Substitutions in a minibinder against a Xanthobacter PH domain-containing protein

The target was a PH domain-containing protein from Xanthobacter.

Target sequence: MASDAELSEWLSSMIKALGTAQAHTMVQHFILRDIVIQLAGQQERPEAFVASMFERVSMLVDQCELAGKPEIEAEMRWYSESFFTTAGKAVGQP

Starting binder sequence: MSEAEALVKALVKGLKEAKTDEEAVEVAEEFADKLKETAKNMDSREKLKFIAEILLHLLKSPPRIVIAFSDGSPDTAERILEILRDALQKVLNS

Predicted complex (target, then binder):
Amino acid sequence: MASDAELSEWLSSMIKALGTAQAHTMVQHFILRDIVIQLAGQQERPEAFVASMFERVSMLVDQCELAGKPEIEAEMRWYSESFFTTAGKAVGQP
Amino acid sequence: MSEAEALVKALVKGLKEAKTDEEAVEVAEEFADKLKETAKNMDSREKLKFIAEILLHLLKSPPRIVIAFSDGSPDTAERILEILRDALQKVLNS
């Protein structure tokens, strides 16, 4: 049976692990956004490029078998929509 | 809805609604202050349960904090994550 001290140490480790995971996600988000913006800048219609990429990612999410996992599907769709909205804003600015 | 869930939801909502980097930092600092105030009269076992519940709700949506602040500067995003992590550790170790 775990003691309060053992539980506290485990939770402290989880706090650190969550912080690390959040930091990795943030860096990955910035890198991917920068790559998408640079690729879009090479296109005749940058905003249309971003929109088509969002459609392709949405099709990949559709191909994931998420039956019975509606929270996971909702999170994937929410993050994808949020990411490509941010990228679309960036390519639309002068 | 538990107090832990309510605090995490308010944090995410506040970050999404923040108009400036300064407002976003204030939202994170308010979360840290409310975390400390909520845990103020808790005994050791109650603090463990409370922090575990906060972590549960943060783990459900780690990218939501990153996306909620995706229009802000990377330096401010790192500051916000540090505020959150430090607040959780301080309550756990108090």

All structures and binding effects described here were predicted by computation, not measured in a laboratory.

Trial 1. The variant with isoleucine in place of Leu55, glutamate in place of Ser70, leucine in place of Pro74 and methionine in place of Arg85 looked, as modelled, like a better binder than the starting design. Ile55 reached beyond the target's Ile15 to Leu11 and Met14. Met85 lay against the target's Ile15, Leu18 and Gly19, a nonpolar patch that arginine had only grazed. Glu70 kept a hydrogen bond to target Thr86 and added one to His29, while Leu74 stayed on target Phe30. No substitution could be credited alone, and all four were carried forward in the parent, the best design so far.

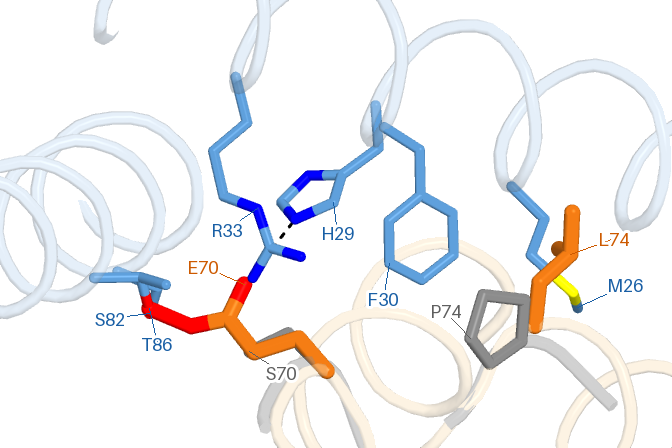
Glutamate in place of Ser70 and leucine in place of Pro74, with old side chains gray, new ones orange and target residues, including His29, Phe30 and Thr86, blue. The close-ups each come from a single predicted structure, whose polar contacts are dashed; the description keeps to bonds found in a majority of the models.

Trial 2. Glycine in place of Asp71 and isoleucine in place of Leu81 appeared to have no effect on predicted binding. Loop position 71 made no lasting contact with the target in either form. Ile81 kept leucine's contacts with the target's Gly19, Gln22 and Ala23 and added Met26, without evident benefit. The parent was retained.

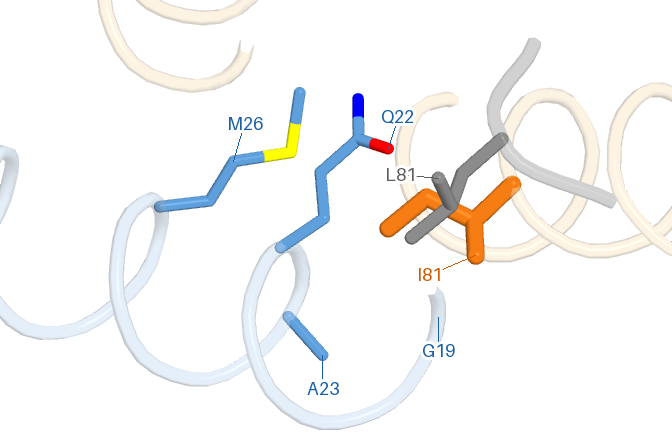
Isoleucine in place of Leu81, with target Gly19, Gln22, Ala23 and Met26.

Trial 3. With glycine in place of Pro63, binding was predicted to be enhanced. Proline had rested against target Tyr79, whereas glycine only skimmed Trp78 and Tyr79, and binder Leu81 shifted from target Gly19 to Met26. These contacts did not explain the gain, though removing the rigid ring may have let the binder's third helix settle differently. Gly63 was kept.

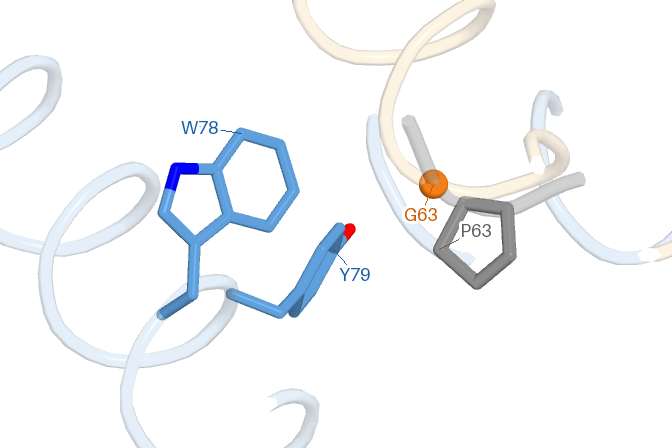
Glycine in place of Pro63, with target Trp78 and Tyr79.

Trial 4. With isoleucine in place of Arg64 and valine in place of Ile67, computed binding deteriorated. Arg64 had formed a salt bridge with target Glu75 and leaned on Trp78, and isoleucine did neither. The shorter Val67 lost hold of the target's Trp78, Tyr79 and Ser82, and binder Glu70 lost its polar links to the target's His29, Arg33 and Thr86. Either substitution could have been responsible, and both were dropped.

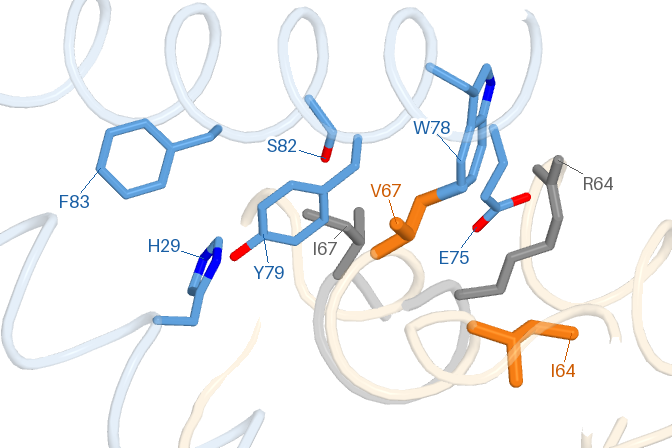
Isoleucine in place of Arg64 and valine in place of Ile67, with target Glu75, Trp78, Tyr79 and Ser82.

Trial 5. The variant with methionine in place of Leu58 and glutamine in place of Leu74 looked like a worse binder than the parent in the predictions. Met58 met target Leu18 as leucine had. Gln74 gave up the target's Val27 and Phe30, probably because a polar amide suited those hydrophobic side chains poorly. Hydrogen bonds to target Gln22 and His29 also disappeared elsewhere. The parent stood.

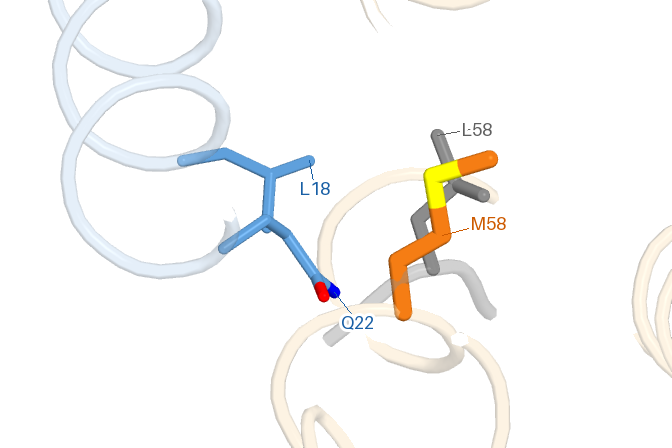
Methionine in place of Leu58, with target Leu18 and Gln22.

Trial 6. Methionine in place of Val66 appeared to impair modelled binding. Valine had sat against the target's Thr25, Met26 and His29. Methionine traded Thr25 for Phe30, and the hydrogen bond from binder Glu70 to target His29 was lost. The longer side chain may have crowded a site suited to a compact one, and it was not kept.

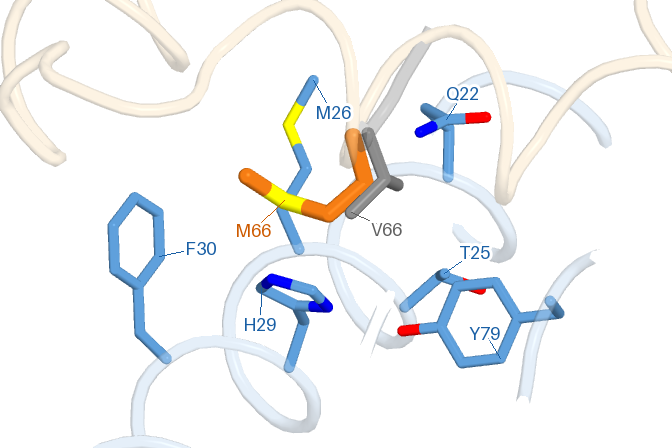
Methionine in place of Val66, with target Thr25, Met26, His29 and Phe30.

Trial 7. With threonine in place of Val66 and methionine in place of Phe69, binding was expected to be enhanced. Threonine, similar to valine in shape but carrying a hydroxyl, preserved the contacts with the target's Thr25, Met26 and His29 and added a hydrogen bond to Gln22. The flexible Met69 settled on target Met26, whereas phenylalanine had only brushed Phe30. Either change may have helped, and both entered the parent.

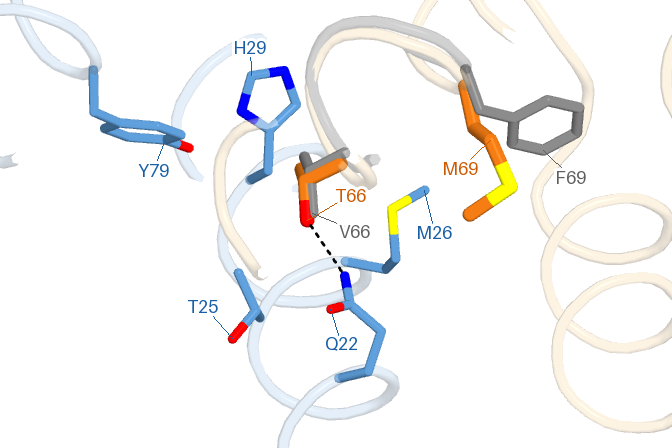
Threonine in place of Val66 and methionine in place of Phe69, with target Gln22, Thr25, Met26 and His29.

Trial 8. With methionine in place of Leu58 and aspartate in place of Ser61, predicted binding deteriorated. Met58 again kept the contact with target Leu18. Ser61 had not engaged the target, but aspartate brought a negative charge close to its Glu75. Repulsion was a plausible cause, although a cost from Met58, also present in trial 5, could not be excluded. Neither was adopted.

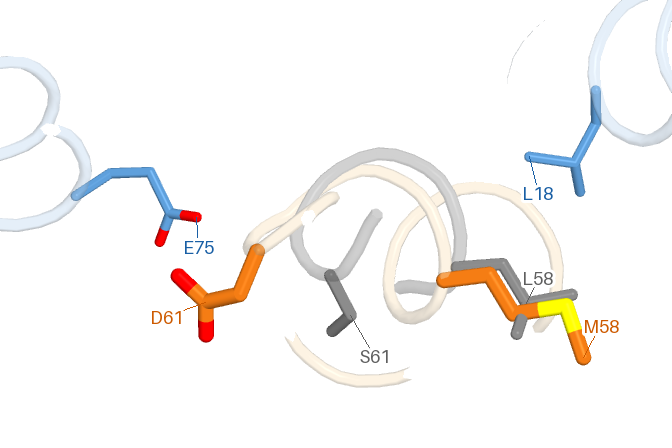
Methionine in place of Leu58 and aspartate in place of Ser61, with target Leu18 and Glu75.

Trial 9. The variant with lysine in place of Pro62 and isoleucine in place of Leu81 was modelled as a better binder than the parent. Lys62 retained proline's backbone hydrogen bond to target Gln22, lay along Ala21, Gln22 and Thr25, and hydrogen-bonded to Thr25. Ile81 added contact with target Gly19. Its neutral showing in trial 2 pointed toward lysine as the cause, but the backgrounds differed. Both were carried forward.

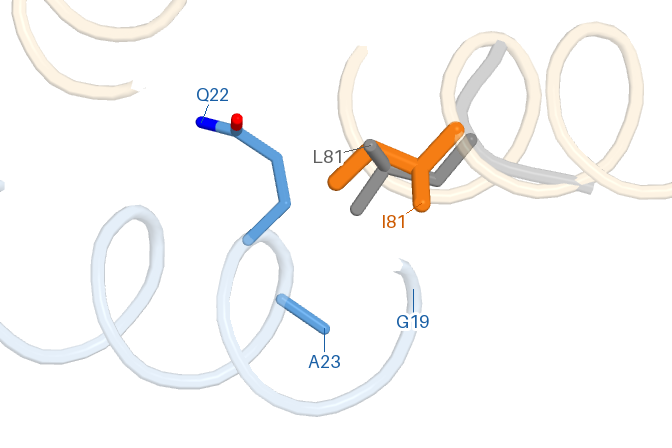
Isoleucine in place of Leu81, with target Gly19, Gln22 and Ala23.

Trial 10. Phenylalanine in place of Arg64 appeared to impair predicted binding severely. The salt bridge to target Glu75 and the contact with Trp78 vanished, and the ring found no stable partner. Binder Lys62 also lost its backbone hydrogen bond to target Gln22. Together with trial 4, this suggested that hydrophobic bulk could not replace arginine's charge and reach. Arg64 stayed.

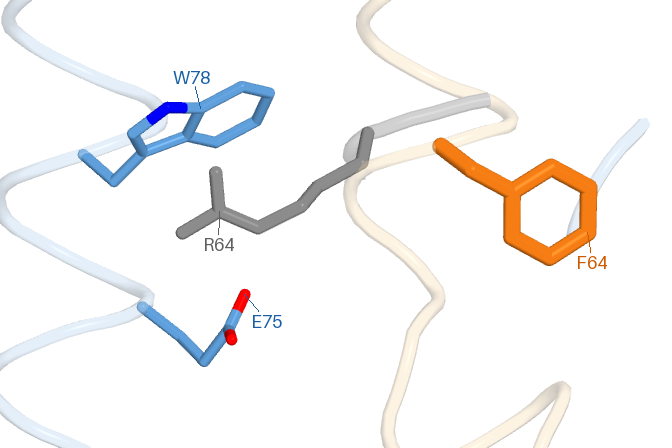
Phenylalanine in place of Arg64, with target Glu75 and Trp78.

Trial 11. With glutamate in place of Leu48, asparagine in place of Lys62, lysine in place of Glu78 and phenylalanine in place of Leu92, binding was predicted to be greatly reduced. Glu48 lost the target's Asp4 and Ser8 and set a charge against its Leu7 and Leu11, a likely penalty. Asn62 kept the hydrogen bond to target Thr25 but lost Ala21, and Lys78 let go of target Ala23. Phe92 met the same residues as leucine. The causes could not be separated, and all four were discarded.

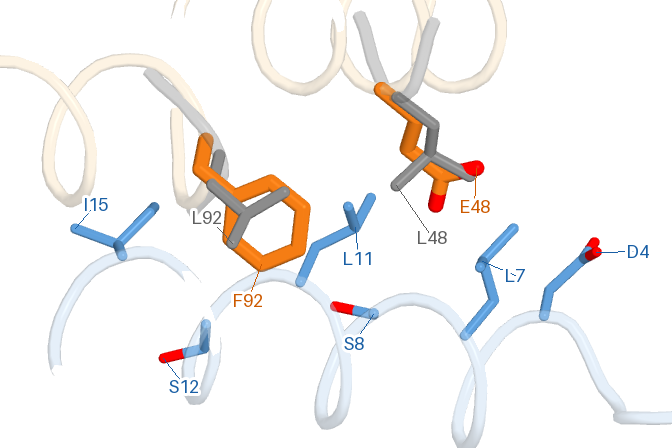
Glutamate in place of Leu48 and phenylalanine in place of Leu92, with target Asp4, Leu7, Ser8, Leu11 and Ser12.

Trial 12. With glutamine in place of Ile51, histidine in place of Ile65, methionine in place of Ile67 and arginine in place of Leu92, modelled binding deteriorated. Met67 extended its reach to the target's His29 and Phe83, and position 51 remained marginal. However, His65 drew back from target Gln22, and Arg92 hydrogen-bonded to target Ser8 while leaving Leu11 and Ser12. The lost packing may have outweighed the gains. The parent was unchanged.

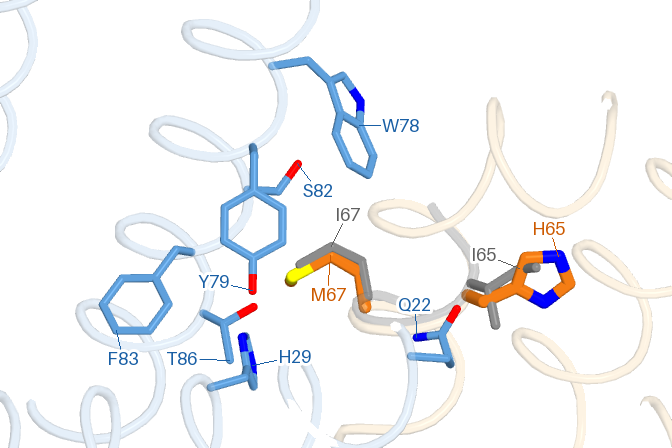
Histidine in place of Ile65 and methionine in place of Ile67, with target Gln22, His29, Trp78, Tyr79 and Phe83.

Trial 13. The variant with histidine in place of both Arg45 and Glu70 looked, as computed, like a worse binder than the parent. His45 lacked arginine's salt bridge to target Asp4, consistent with a shorter, mostly uncharged side chain. His70 still touched the target's His29 and Thr86, but without glutamate's hydrogen bonds. Either loss could have mattered, and neither substitution was kept.

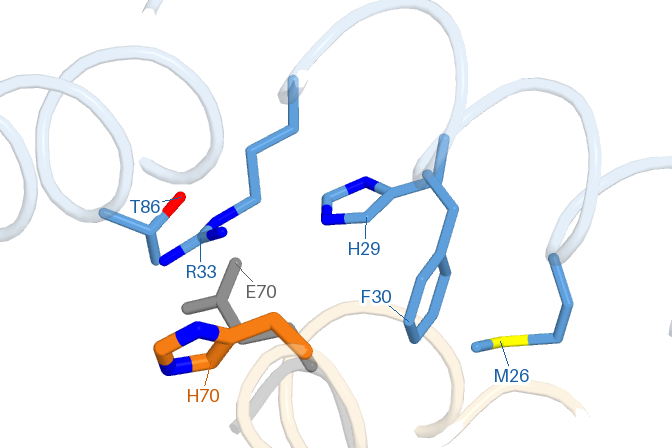
Histidine in place of Glu70, with target His29, Arg33 and Thr86.

Trial 14. Threonine in place of Ile65 and leucine in place of Ile67 appeared to impair computed binding. Thr65 still met target Gln22, and Leu67 still met the target's Trp78, Tyr79 and Ser82. Binder Thr66 lost target Tyr79, while binder Glu70 gained a salt bridge to target Arg33. The contacts offered no clear explanation, and both isoleucines stayed.

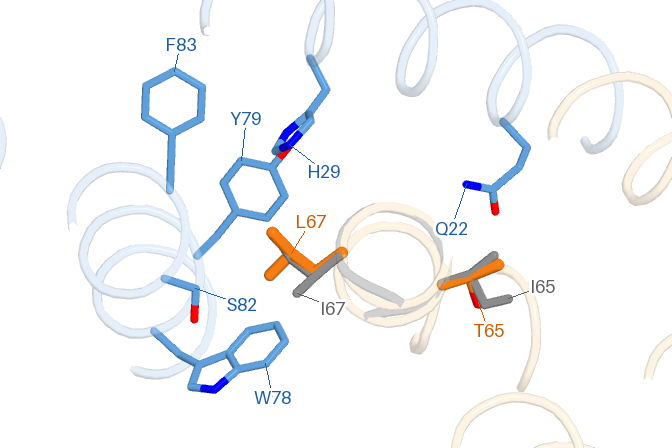
Threonine in place of Ile65 and leucine in place of Ile67, with target Gln22, Trp78, Tyr79 and Ser82.

Trial 15. With tryptophan in place of Ala77 and serine in place of Leu88, binding was expected to be reduced. Trp77 kept target Met26 and added Phe30, but binder Leu74 lost the target's Met26 and Val27, suggesting crowding by the large ring. Ser88 remained against target Ile15 with less nonpolar surface to offer. New salt bridges to target Arg33 apparently did not compensate, and the parent was retained.

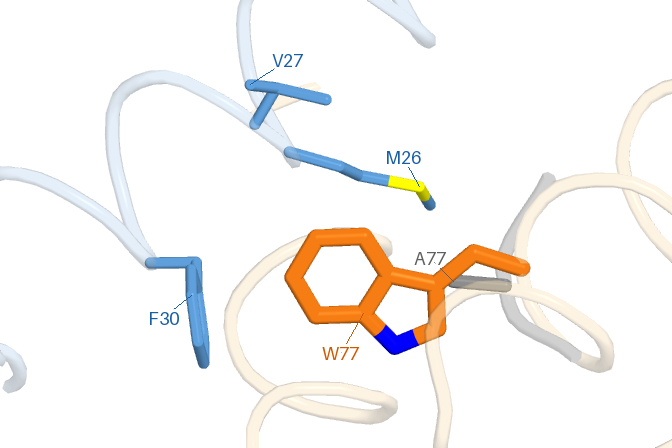
Tryptophan in place of Ala77, with target Met26, Val27 and Phe30.

Trial 16. With isoleucine in place of Leu48 and glutamine in place of Glu70, predicted binding remained comparable. Ile48 lost target Ser8 but still covered Asp4, Leu7 and Leu11. Gln70 reproduced glutamate's hydrogen bonds to the target's His29 and Thr86 and its backbone bond to Arg33, suggesting that hydrogen bonding mattered more here than charge. Neither was carried forward.

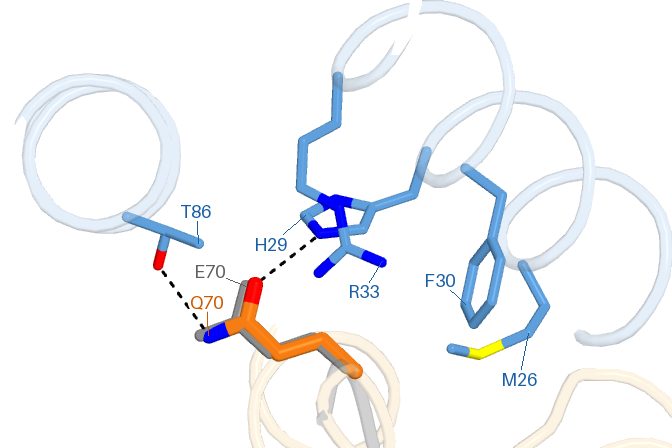
Glutamine in place of Glu70, with target His29, Arg33 and Thr86.

Trial 17. The variant with phenylalanine in place of Ile51 was modelled as neither a better nor a worse binder than the parent. Both side chains only grazed the target's Leu11 and Ile15, so the extra bulk apparently went unused. Binder Gln89 gained contact with target Ile15, while binder Leu92 lost target Ser8. Ile51 was retained.

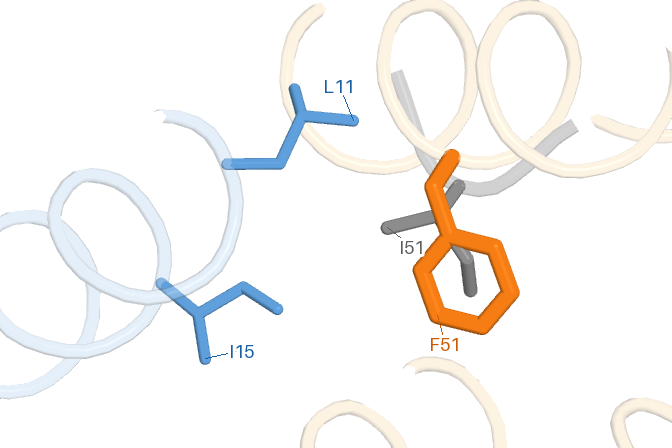
Phenylalanine in place of Ile51, with target Leu11 and Ile15.

The best design overall emerged from trial 9 and was predicted to bind far better than the starting design. It had acquired Ile55, Lys62, Gly63, Thr66, Met69, Glu70, Leu74, Ile81 and Met85.

Final binder sequence: MSEAEALVKALVKGLKEAKTDEEAVEVAEEFADKLKETAKNMDSREKLKFIAEIILHLLKSKGRITIAMEDGSLDTAERIIEILMDALQKVLNS

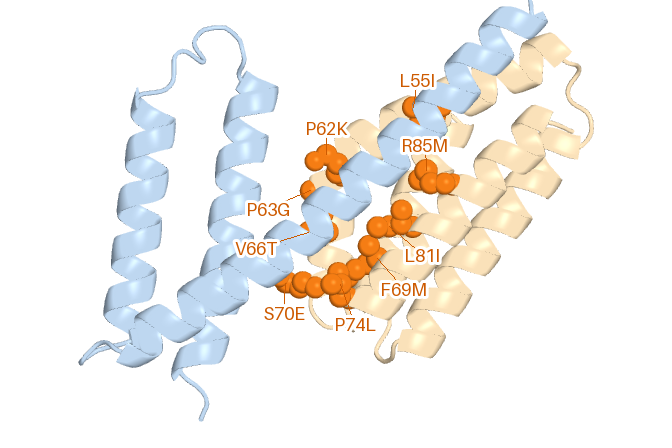
The final complex, with the target pale blue, the binder pale orange and side chains that differ from the start as orange spheres.

The predictions favored nonpolar side chains along the binder's third and fourth helices. Binder Leu48, Ile55, Leu58, Leu59, Met85, Leu88 and Leu92 covered the target's strip of Leu7, Leu11, Met14, Ile15 and Leu18, with binder Ile81 continuing over target Gly19 and Ala23. Binder Met69, Leu74 and the small Ala77 covered the patch formed by target Met26, Val27 and Phe30, and binder Ile67 met target Trp78 and Tyr79. Glycine was preferred to proline at binder position 63.

Among polar contacts, the predictions most clearly favored binder Arg64, paired with target Glu75. They also favored designs with arginine at position 45 facing target Asp4, lysine at 62 and a compact threonine at 66 around target Gln22 and Thr25, and glutamate or glutamine at 70 bonding to target His29 and Thr86.

The predictions argued against a hydrophobic replacement for binder Arg64 and a long side chain at 66. Less certainly, since these came with other substitutions, they disfavored charged or polar residues at binder positions 48, 74, 88 and 92, an acid at 61, histidine at 45 or 70, a bulky ring at 77, and replacing Leu58, Ile65 or Ile67.